The target is a DUF424 family protein from Archaea, with the sequence: MVKKVYLKKYESGGEILVAVCDENLLGKRFTEGKLVLDVKKEFYGGTLVTIDEAIRELKKATIANIVGENIVREALKEGLIHEEAILWVSNIPHAQIVKIKYPFI

The starting binder is a nanobody, numbered sequentially along its chain: QLQLVESGGGLVQAGGSMRLSCAASGSVFSGWMGWHRQAPGKQRELVAAISHAIEIYDDSVKGRFTISRDNTKNTVYLQMNSLKVEDTAVYYCARRDGSVAVYTRYWGQGTQVTVSS

This is the structural model for those sequences.
């Protein structure tokens, strides 16, 4: 069974942000201590795609913003993020990585 | 150079509500934004911070305050409900850097919030 993810792309001021969340997380809100993880439909609610398609788009982005075990695990495997960049809220992993102009050349 | 301008402060009765705004002169897409406050005789403290999906709240304001952002306007908001006299402070907008919002690179000039009993 192939896991799917939501992907939404934003362009502003020369930045390209790709927001990705695991399919089952869209619209959910998690709280742990002082932290709130809010997987807002207006931010993450884009096109449903395969993880492979999402990884391809994340590699092109200047800002990667990802939520969920499936996309975060694959992003780690592909070297797009480091473990230190992962924030855990109620066992849900989240990462946002800002790339310099040439991080994937 | 990024400039941050706060607005919306003023005098409000305890139990009331107020919304602060922070307009940025440039893109804030890549960073964390935050609100800090400083009461007379106290150190400046974090009130709330936001990335796109993560909100962080100090325990003293959780459930009463909500941070939000509008990326199309490069603006961050702080909705303050159920205000208490102890919320009286100068509120500062901040741009924060790092994966977990550890470092503040830019501060606004501040806006006074006064909560009267």
């Amino acid at each position: 069974m192939v896991k799917k993810v939501y992907l939404k792309k934003y362009e502003s001021g020369g930045e390209i942000l790709v927001a990705v969340c695991d399919e089952n997380l869209l619209g959910k809100r998690f709280t742990e201590g002082k932290l709130v993880l809010d997987v807002k439909k207006e931010f993450y609610g884009g096109t449903l795609v395969t993880i492979d398609e999402a990884i391809r788009e994340l590699k092109k982005a200047t800002i990667a913003n990802i939520v969920g075990e499936n996309i975060v695990r694959e992003a780690l495997k592909e070297g797009l993020i480091h473990e230190e960049a992962i924030l855990w809220v109620s066992n849900i992993p989240h990462a946002q990585i800002v790339k310099i102009k040439y991080p994937f050349i | 150079q990024l400039q941050l301008v706060e607005s919306g402060g003023g005098l409000v009765q305890a139990g009331g509500s107020m919304r602060l705004s922070c307009a940025a002169s440039g893109s804030v897409f890549s960073g964390w934004m935050g609100w800090h406050r400083q009461a007379p005789g106290k150190q400046r403290e974090l009130v709330a911070a936001i990335s796109h999906a993560i909100e962080i709240y100090d325990d003293s304001v959780k459930g009463r305050f909500t941070i939000s952002r509008d990326n199309t306007k490069n603006t961050v908001y702080l909705q303050m409900n159920s205000l208490k006299v102890e919320d009286t402070a100068v509120y500062y907008c901040a741009r924060r850097d790092g994966s977990v919002a550890v470092y503040t690179r830019y501060w606004g000039q501040g806006t006074q919030v006064t909560v009267s009993s």

All structures and binding outcomes described here come from computational prediction rather than measurement.

The first trial changes the binder from A to L at position 53 and Y to F at position 57, both in CDR2, and predicted binding is much weaker. In the starting design, binder A53 rests against target Y44 and binder Y57 against target V36, while their backbones hydrogen-bond to those of target D38 and K34, respectively. The variant cannot be placed reliably on the target. Leucine may be too bulky where the backbones meet, but its effect cannot be separated from the loss of the tyrosine hydroxyl.

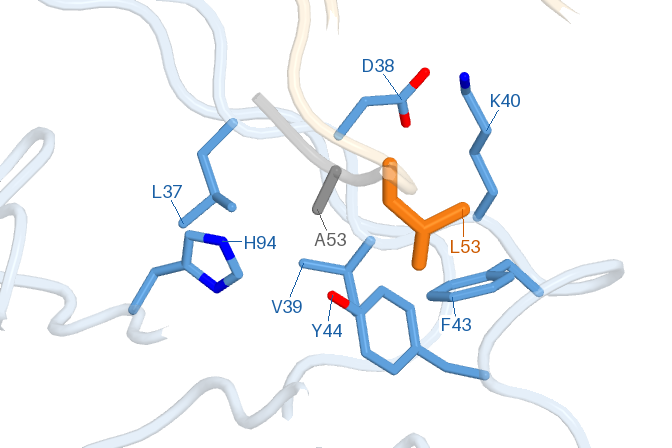
A to L at position 53, overlaid on the earlier pose, with the old side chain gray, the new one orange and target residues, including D38 and Y44, blue. These views use one predicted model apiece and draw its polar contacts as dashes; the text follows the consensus of the predictions, so the two can differ.

The second trial, I to V at position 54 and Y to R at position 57, underperforms in silico against the starting design, which remains the current lead. Valine reaches the same target residues as isoleucine (L37, L87 and H94), though with less nonpolar surface. Arginine keeps the backbone bond to target K34 but loses the packing against V36 and brings a positive charge near target R29. That exchange plausibly outweighs two shifts elsewhere: binder F29 gains contact with target E11, and binder E55 no longer lies near the like-charged target D38.

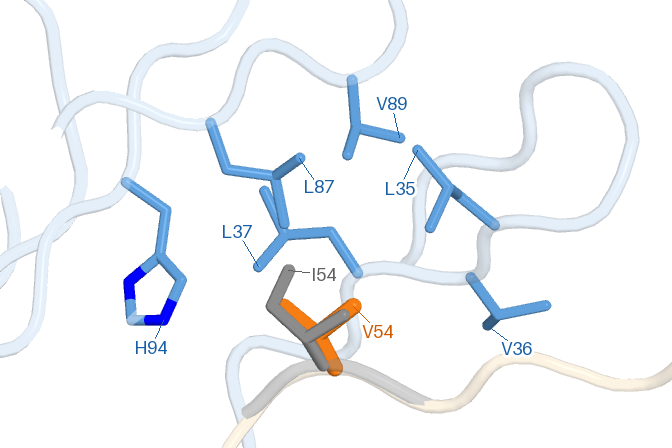
I to V at position 54, beside target L37, L87 and H94.

In the third trial, S to L at position 30 accompanies E to L at position 55, and predicted affinity falls sharply. Binder S30, in CDR1, lies against target I63 and V98, while binder E55 forms a salt bridge with target R29 and pairs its backbone with target V36. No dependable pose emerges for the variant. Leucine cannot form the salt bridge, a likely cost, although crowding at position 30 may contribute.

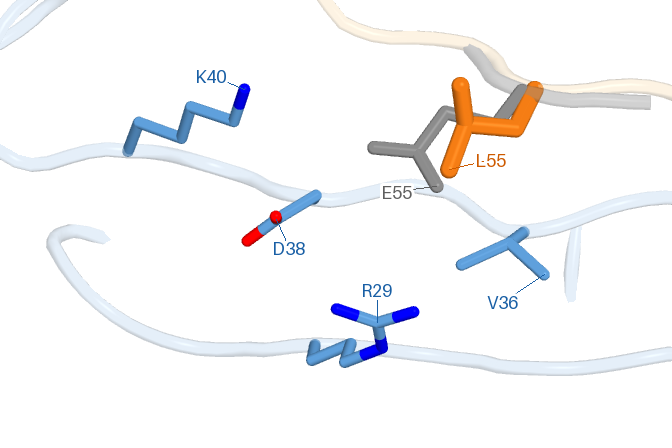
E to L at position 55, with target R29, V36, D38 and K40.

The fourth trial, F to Q at position 29 and S to Y at position 30, is predicted to destabilize the complex severely. Binder F29 lays its ring against target Y10 and S12, a contact that a flexible, polar glutamine may reproduce poorly. Tyrosine, meanwhile, needs far more room than serine beside target I63 and V98. Both explanations are tentative because the variant's placement is uncertain.

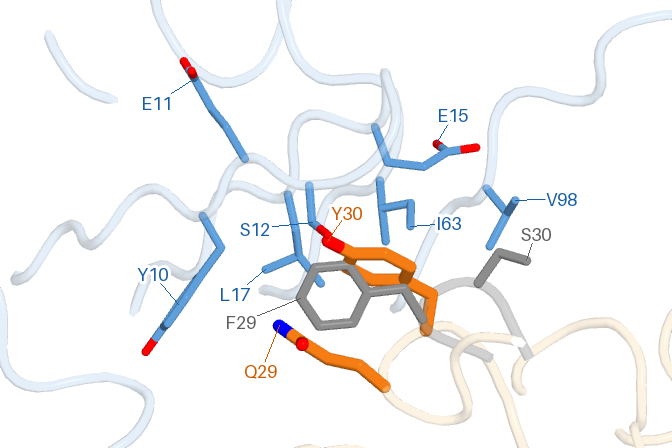
F to Q at position 29 and S to Y at position 30, near target Y10, S12, I63 and V98.

With H to L at position 52 and Y to D at position 57, the fifth trial has much lower predicted affinity. Two CDR2 rings disappear: that of H52, which meets target L17 and F43, and that of Y57, which covers target V36. The new contacts are unresolved, but a short, charged aspartate seems a poor partner for valine, and leucine may not fit where the flat histidine does.

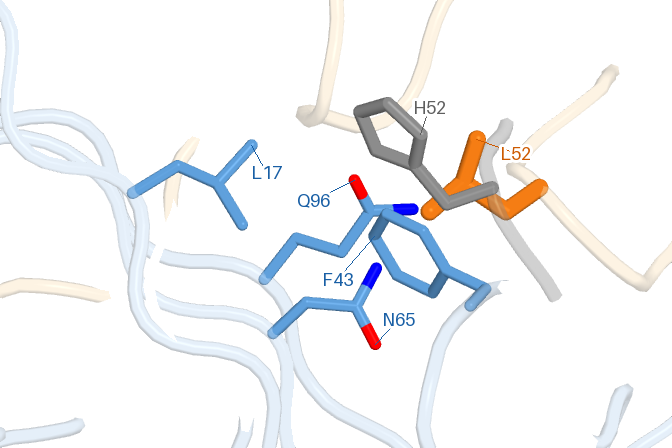
H to L at position 52, with target L17, F43, N65 and Q96.

The sixth trial combines I to F at position 54 with I to K at position 56 and underperforms by a wide margin in silico. In the current lead, I54 sits among target L37, L87 and H94, and I56 touches target L35. The variant has no well-defined binding mode. A rigid ring could overfill the first site, and lysine adds charge at a nonpolar contact in the second.

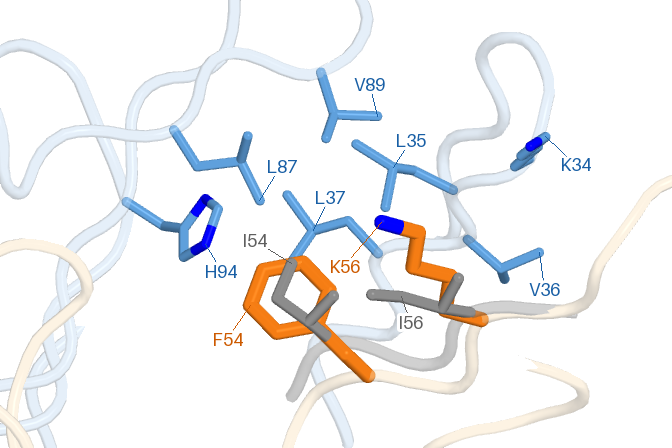
I to F at position 54 and I to K at position 56, beside target L35, L37, L87 and H94.

The seventh trial makes S to D at position 30, H to I at position 52 and I to Q at position 56, and predicted binding is weaker. Binder D30 retains target I63 but loses V98, and binder I52 retains target F43 but loses L17. Binder Q56 still touches target L35. Thinner hydrophobic packing is a reasonable explanation, though no single edit can be blamed.

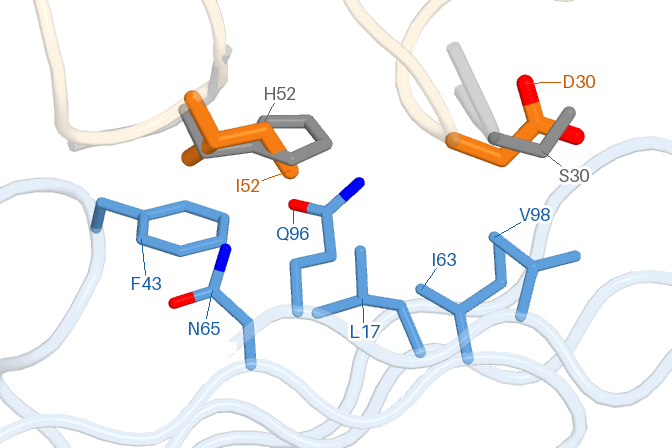
S to D at position 30 and H to I at position 52, with target L17, F43, I63 and V98.

In the eighth trial, I to D at position 50 joins I to F at position 54, and predicted affinity falls steeply. Binder I50, in CDR2, has no persistent target contact, so a charge there might act by disturbing the nanobody itself. Phenylalanine again replaces the isoleucine beside target L37, L87 and H94, and again no reliable pose results. The repetition suggests a poor fit for the ring without isolating it.

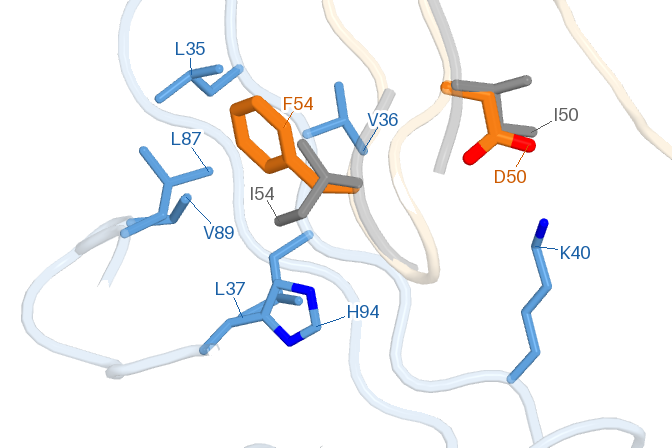
I to D at position 50 and I to F at position 54, overlaid on the earlier pose with target L37, K40, L87 and H94.

The ninth trial, H to F at position 52 and A to L at position 53, gives far weaker predicted binding. Both edits enlarge side chains that already meet the target, at L17 and F43 for histidine and Y44 for alanine. Replacement contacts cannot be assigned, but the added bulk could push the binder backbone away from target D38.

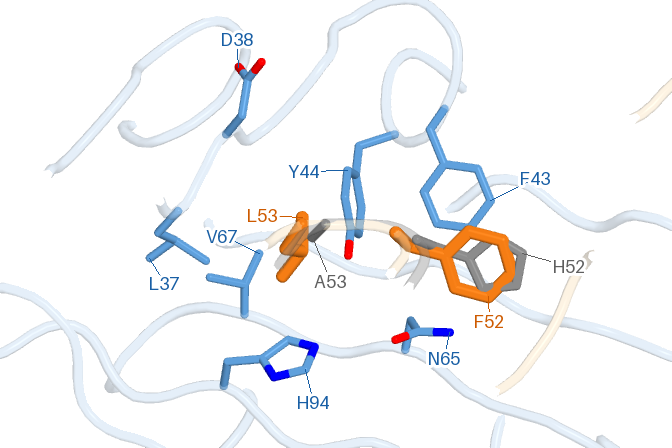
H to F at position 52 and A to L at position 53, near target D38, F43 and Y44.

The tenth trial introduces A to F at position 53, I to V at position 56 and Y to R at position 57, which together are predicted to destabilize the complex greatly. The original side chains touch target Y44, L35 and V36, respectively, and the variant's arrangement is uncertain. Crowding at position 53 is again plausible, and arginine may repeat the approach to target R29 seen in the second trial.

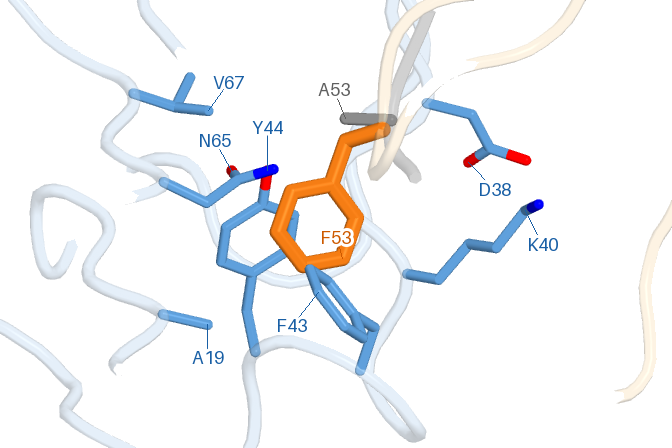
A to F at position 53, overlaid on the earlier pose beside target D38, F43 and Y44.

With F to V at position 29, S to Y at position 30 and I to V at position 54, the eleventh trial underperforms heavily in silico. No trustworthy pose is obtained. Since V54 keeps its contacts in the second trial, suspicion leans toward CDR1, where valine offers target Y10 and S12 less surface and tyrosine may crowd target I63 and V98.

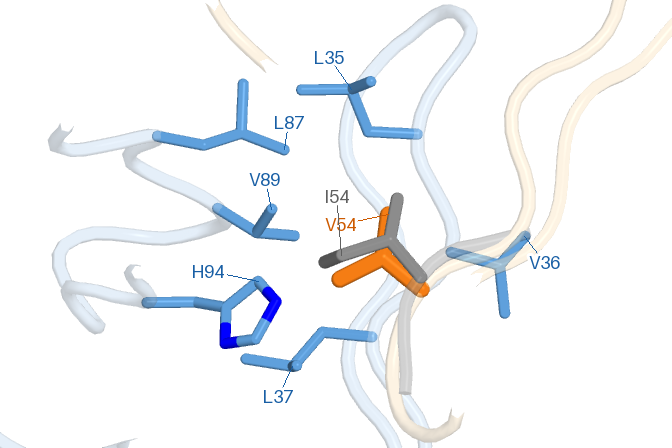
I to V at position 54, among target L35, L37, L87 and H94.

The twelfth trial makes I to H at position 50, E to R at position 55 and I to P at position 56, and predicted affinity is far lower. Binder I50 has no lasting target contact to lose, but reversing the charge at position 55 would turn attraction to target R29 into repulsion. Proline replaces the side chain against target L35 and could distort the adjacent backbone pairing. These remain inferences, as the variant settles into no clear position.

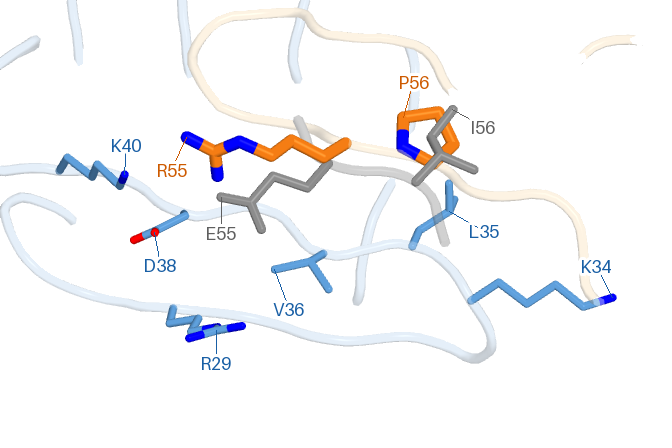
E to R at position 55 and I to P at position 56, with target R29, L35 and V36.

In the thirteenth trial, H to N at position 52 is paired with I to L at position 54, and predicted affinity falls. Asparagine offers target L17 and F43 less surface than histidine, whereas leucine preserves the size and nonpolar character of the residue facing target L37, L87 and H94. Chemistry thus points toward position 52, although the pose is too uncertain to confirm this.

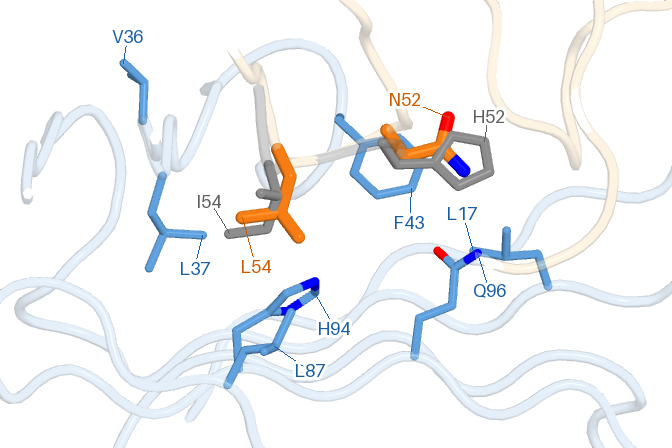
H to N at position 52 and I to L at position 54, near target L17, L37, F43 and H94.

The fourteenth trial makes F to L at position 29, I to L at position 54 and I to Y at position 56, and predicted binding is much stronger. Binder L29 keeps target S12 and trades Y10 for L17, while nearby binder S27 gains packing against target S12 and a hydrogen bond to target E15. Binder L54 retains target L37, L87 and H94. Binder Y56 reaches target K34 as well as L35, perhaps because its broad ring can lie along the lysine's hydrocarbon stem. Better-fitting nonpolar surfaces probably explain the gain, which belongs to the edits as a group. All three are carried forward in the current lead.

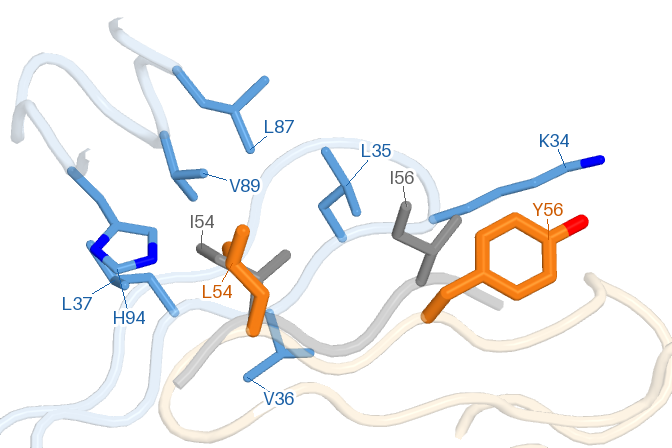
I to L at position 54 and I to Y at position 56, beside target K34, L35, L37 and H94.

The fifteenth trial, S to R at position 30 and Y to Q at position 57, underperforms the current lead in silico. Binder R30 keeps target I63 and V98 and adds packing and a salt bridge with target E15. However, binder S27 loses its contacts with target S12 and E15, and a backbone hydrogen bond between binder H52 and target K40 disappears. Binder Q57 preserves the backbone bond to target K34 but no longer covers V36. The new salt bridge apparently does not repay these losses, and neither edit is kept.

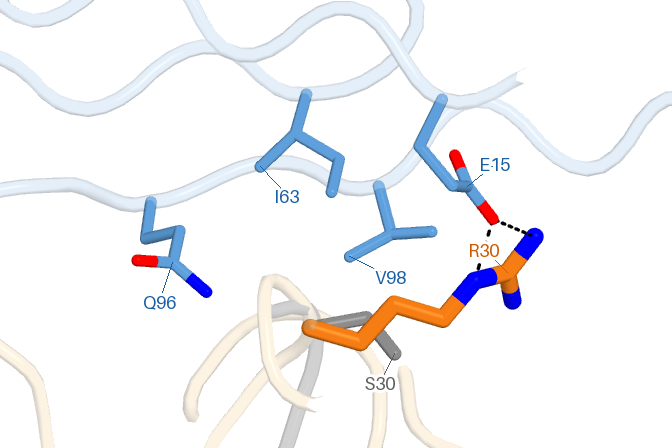
S to R at position 30, with target E15, I63, Q96 and V98.

The sixteenth trial, W to Y at position 32 and S to G at position 51, is predicted to stabilize the complex. Neither original residue contacts the target consistently. Binder Y32, in CDR1, only grazes target H94 and Q96, and G51, in CDR2, still makes no sustained contact. Elsewhere, binder L54 exchanges target L37 and L87 for L35, framework residue D59 meets target K34, and binder S27 loses its packing against target S12. The contacts do not clearly explain the gain, though smaller side chains may let the loops settle differently. Both edits are kept.

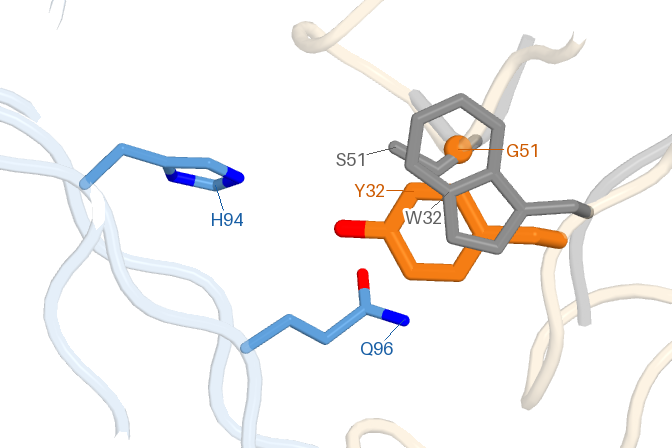
W to Y at position 32 and S to G at position 51, with target H94 and Q96.

The best design overall combines the edits of the fourteenth and sixteenth trials. Its predicted affinity is much higher than that of the starting design, and its interface is modelled with confidence.

Its sequence is: QLQLVESGGGLVQAGGSMRLSCAASGSVLSGYMGWHRQAPGKQRELVAAIGHALEYYDDSVKGRFTISRDNTKNTVYLQMNSLKVEDTAVYYCARRDGSVAVYTRYWGQGTQVTVSS

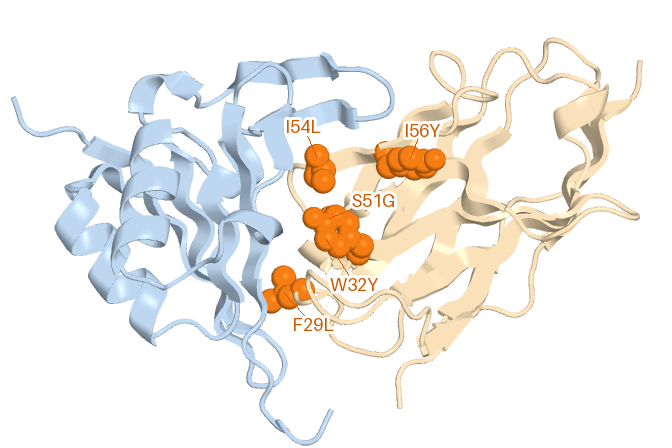
The whole final complex, with the target pale blue, the binder pale orange and side chains that differ from the start as orange spheres.

The predictions favor a binder whose CDR2 runs alongside the target segment from K34 to D38, with binder positions 53, 55 and 57 pairing backbone to backbone with target D38, V36 and K34. Along this stretch, they favor a small alanine at 53 against target Y44, an aliphatic leucine at 54 against target L35 and H94, and glutamate at 55, which in the final design forms salt bridges with target R29 and K40 despite the nearby D38. Tyrosines suit positions 56 and 57, the first covering target K34 and L35 and the second target V36.

Around this core, the favored binder keeps H52 against target L17 and F43, a small S30 against target I63 and V98, L29 against target S12, and S27 hydrogen-bonded to target E15. Framework residues D59 and K62 meet target K34 and the G33 backbone, respectively, while binder Y32 and G51 are favored as a pair, perhaps indirectly.

Because every trial changes several residues, the cautions are inferred from combinations. The predictions disfavor designs with larger side chains at binder positions 30 or 53, phenylalanine at 54, proline or lysine at 56, polar replacements for I50, or the loss of H52, E55 or Y57. They instead favor adjusting nonpolar fit while leaving the backbone pairing and its neighboring salt bridge intact.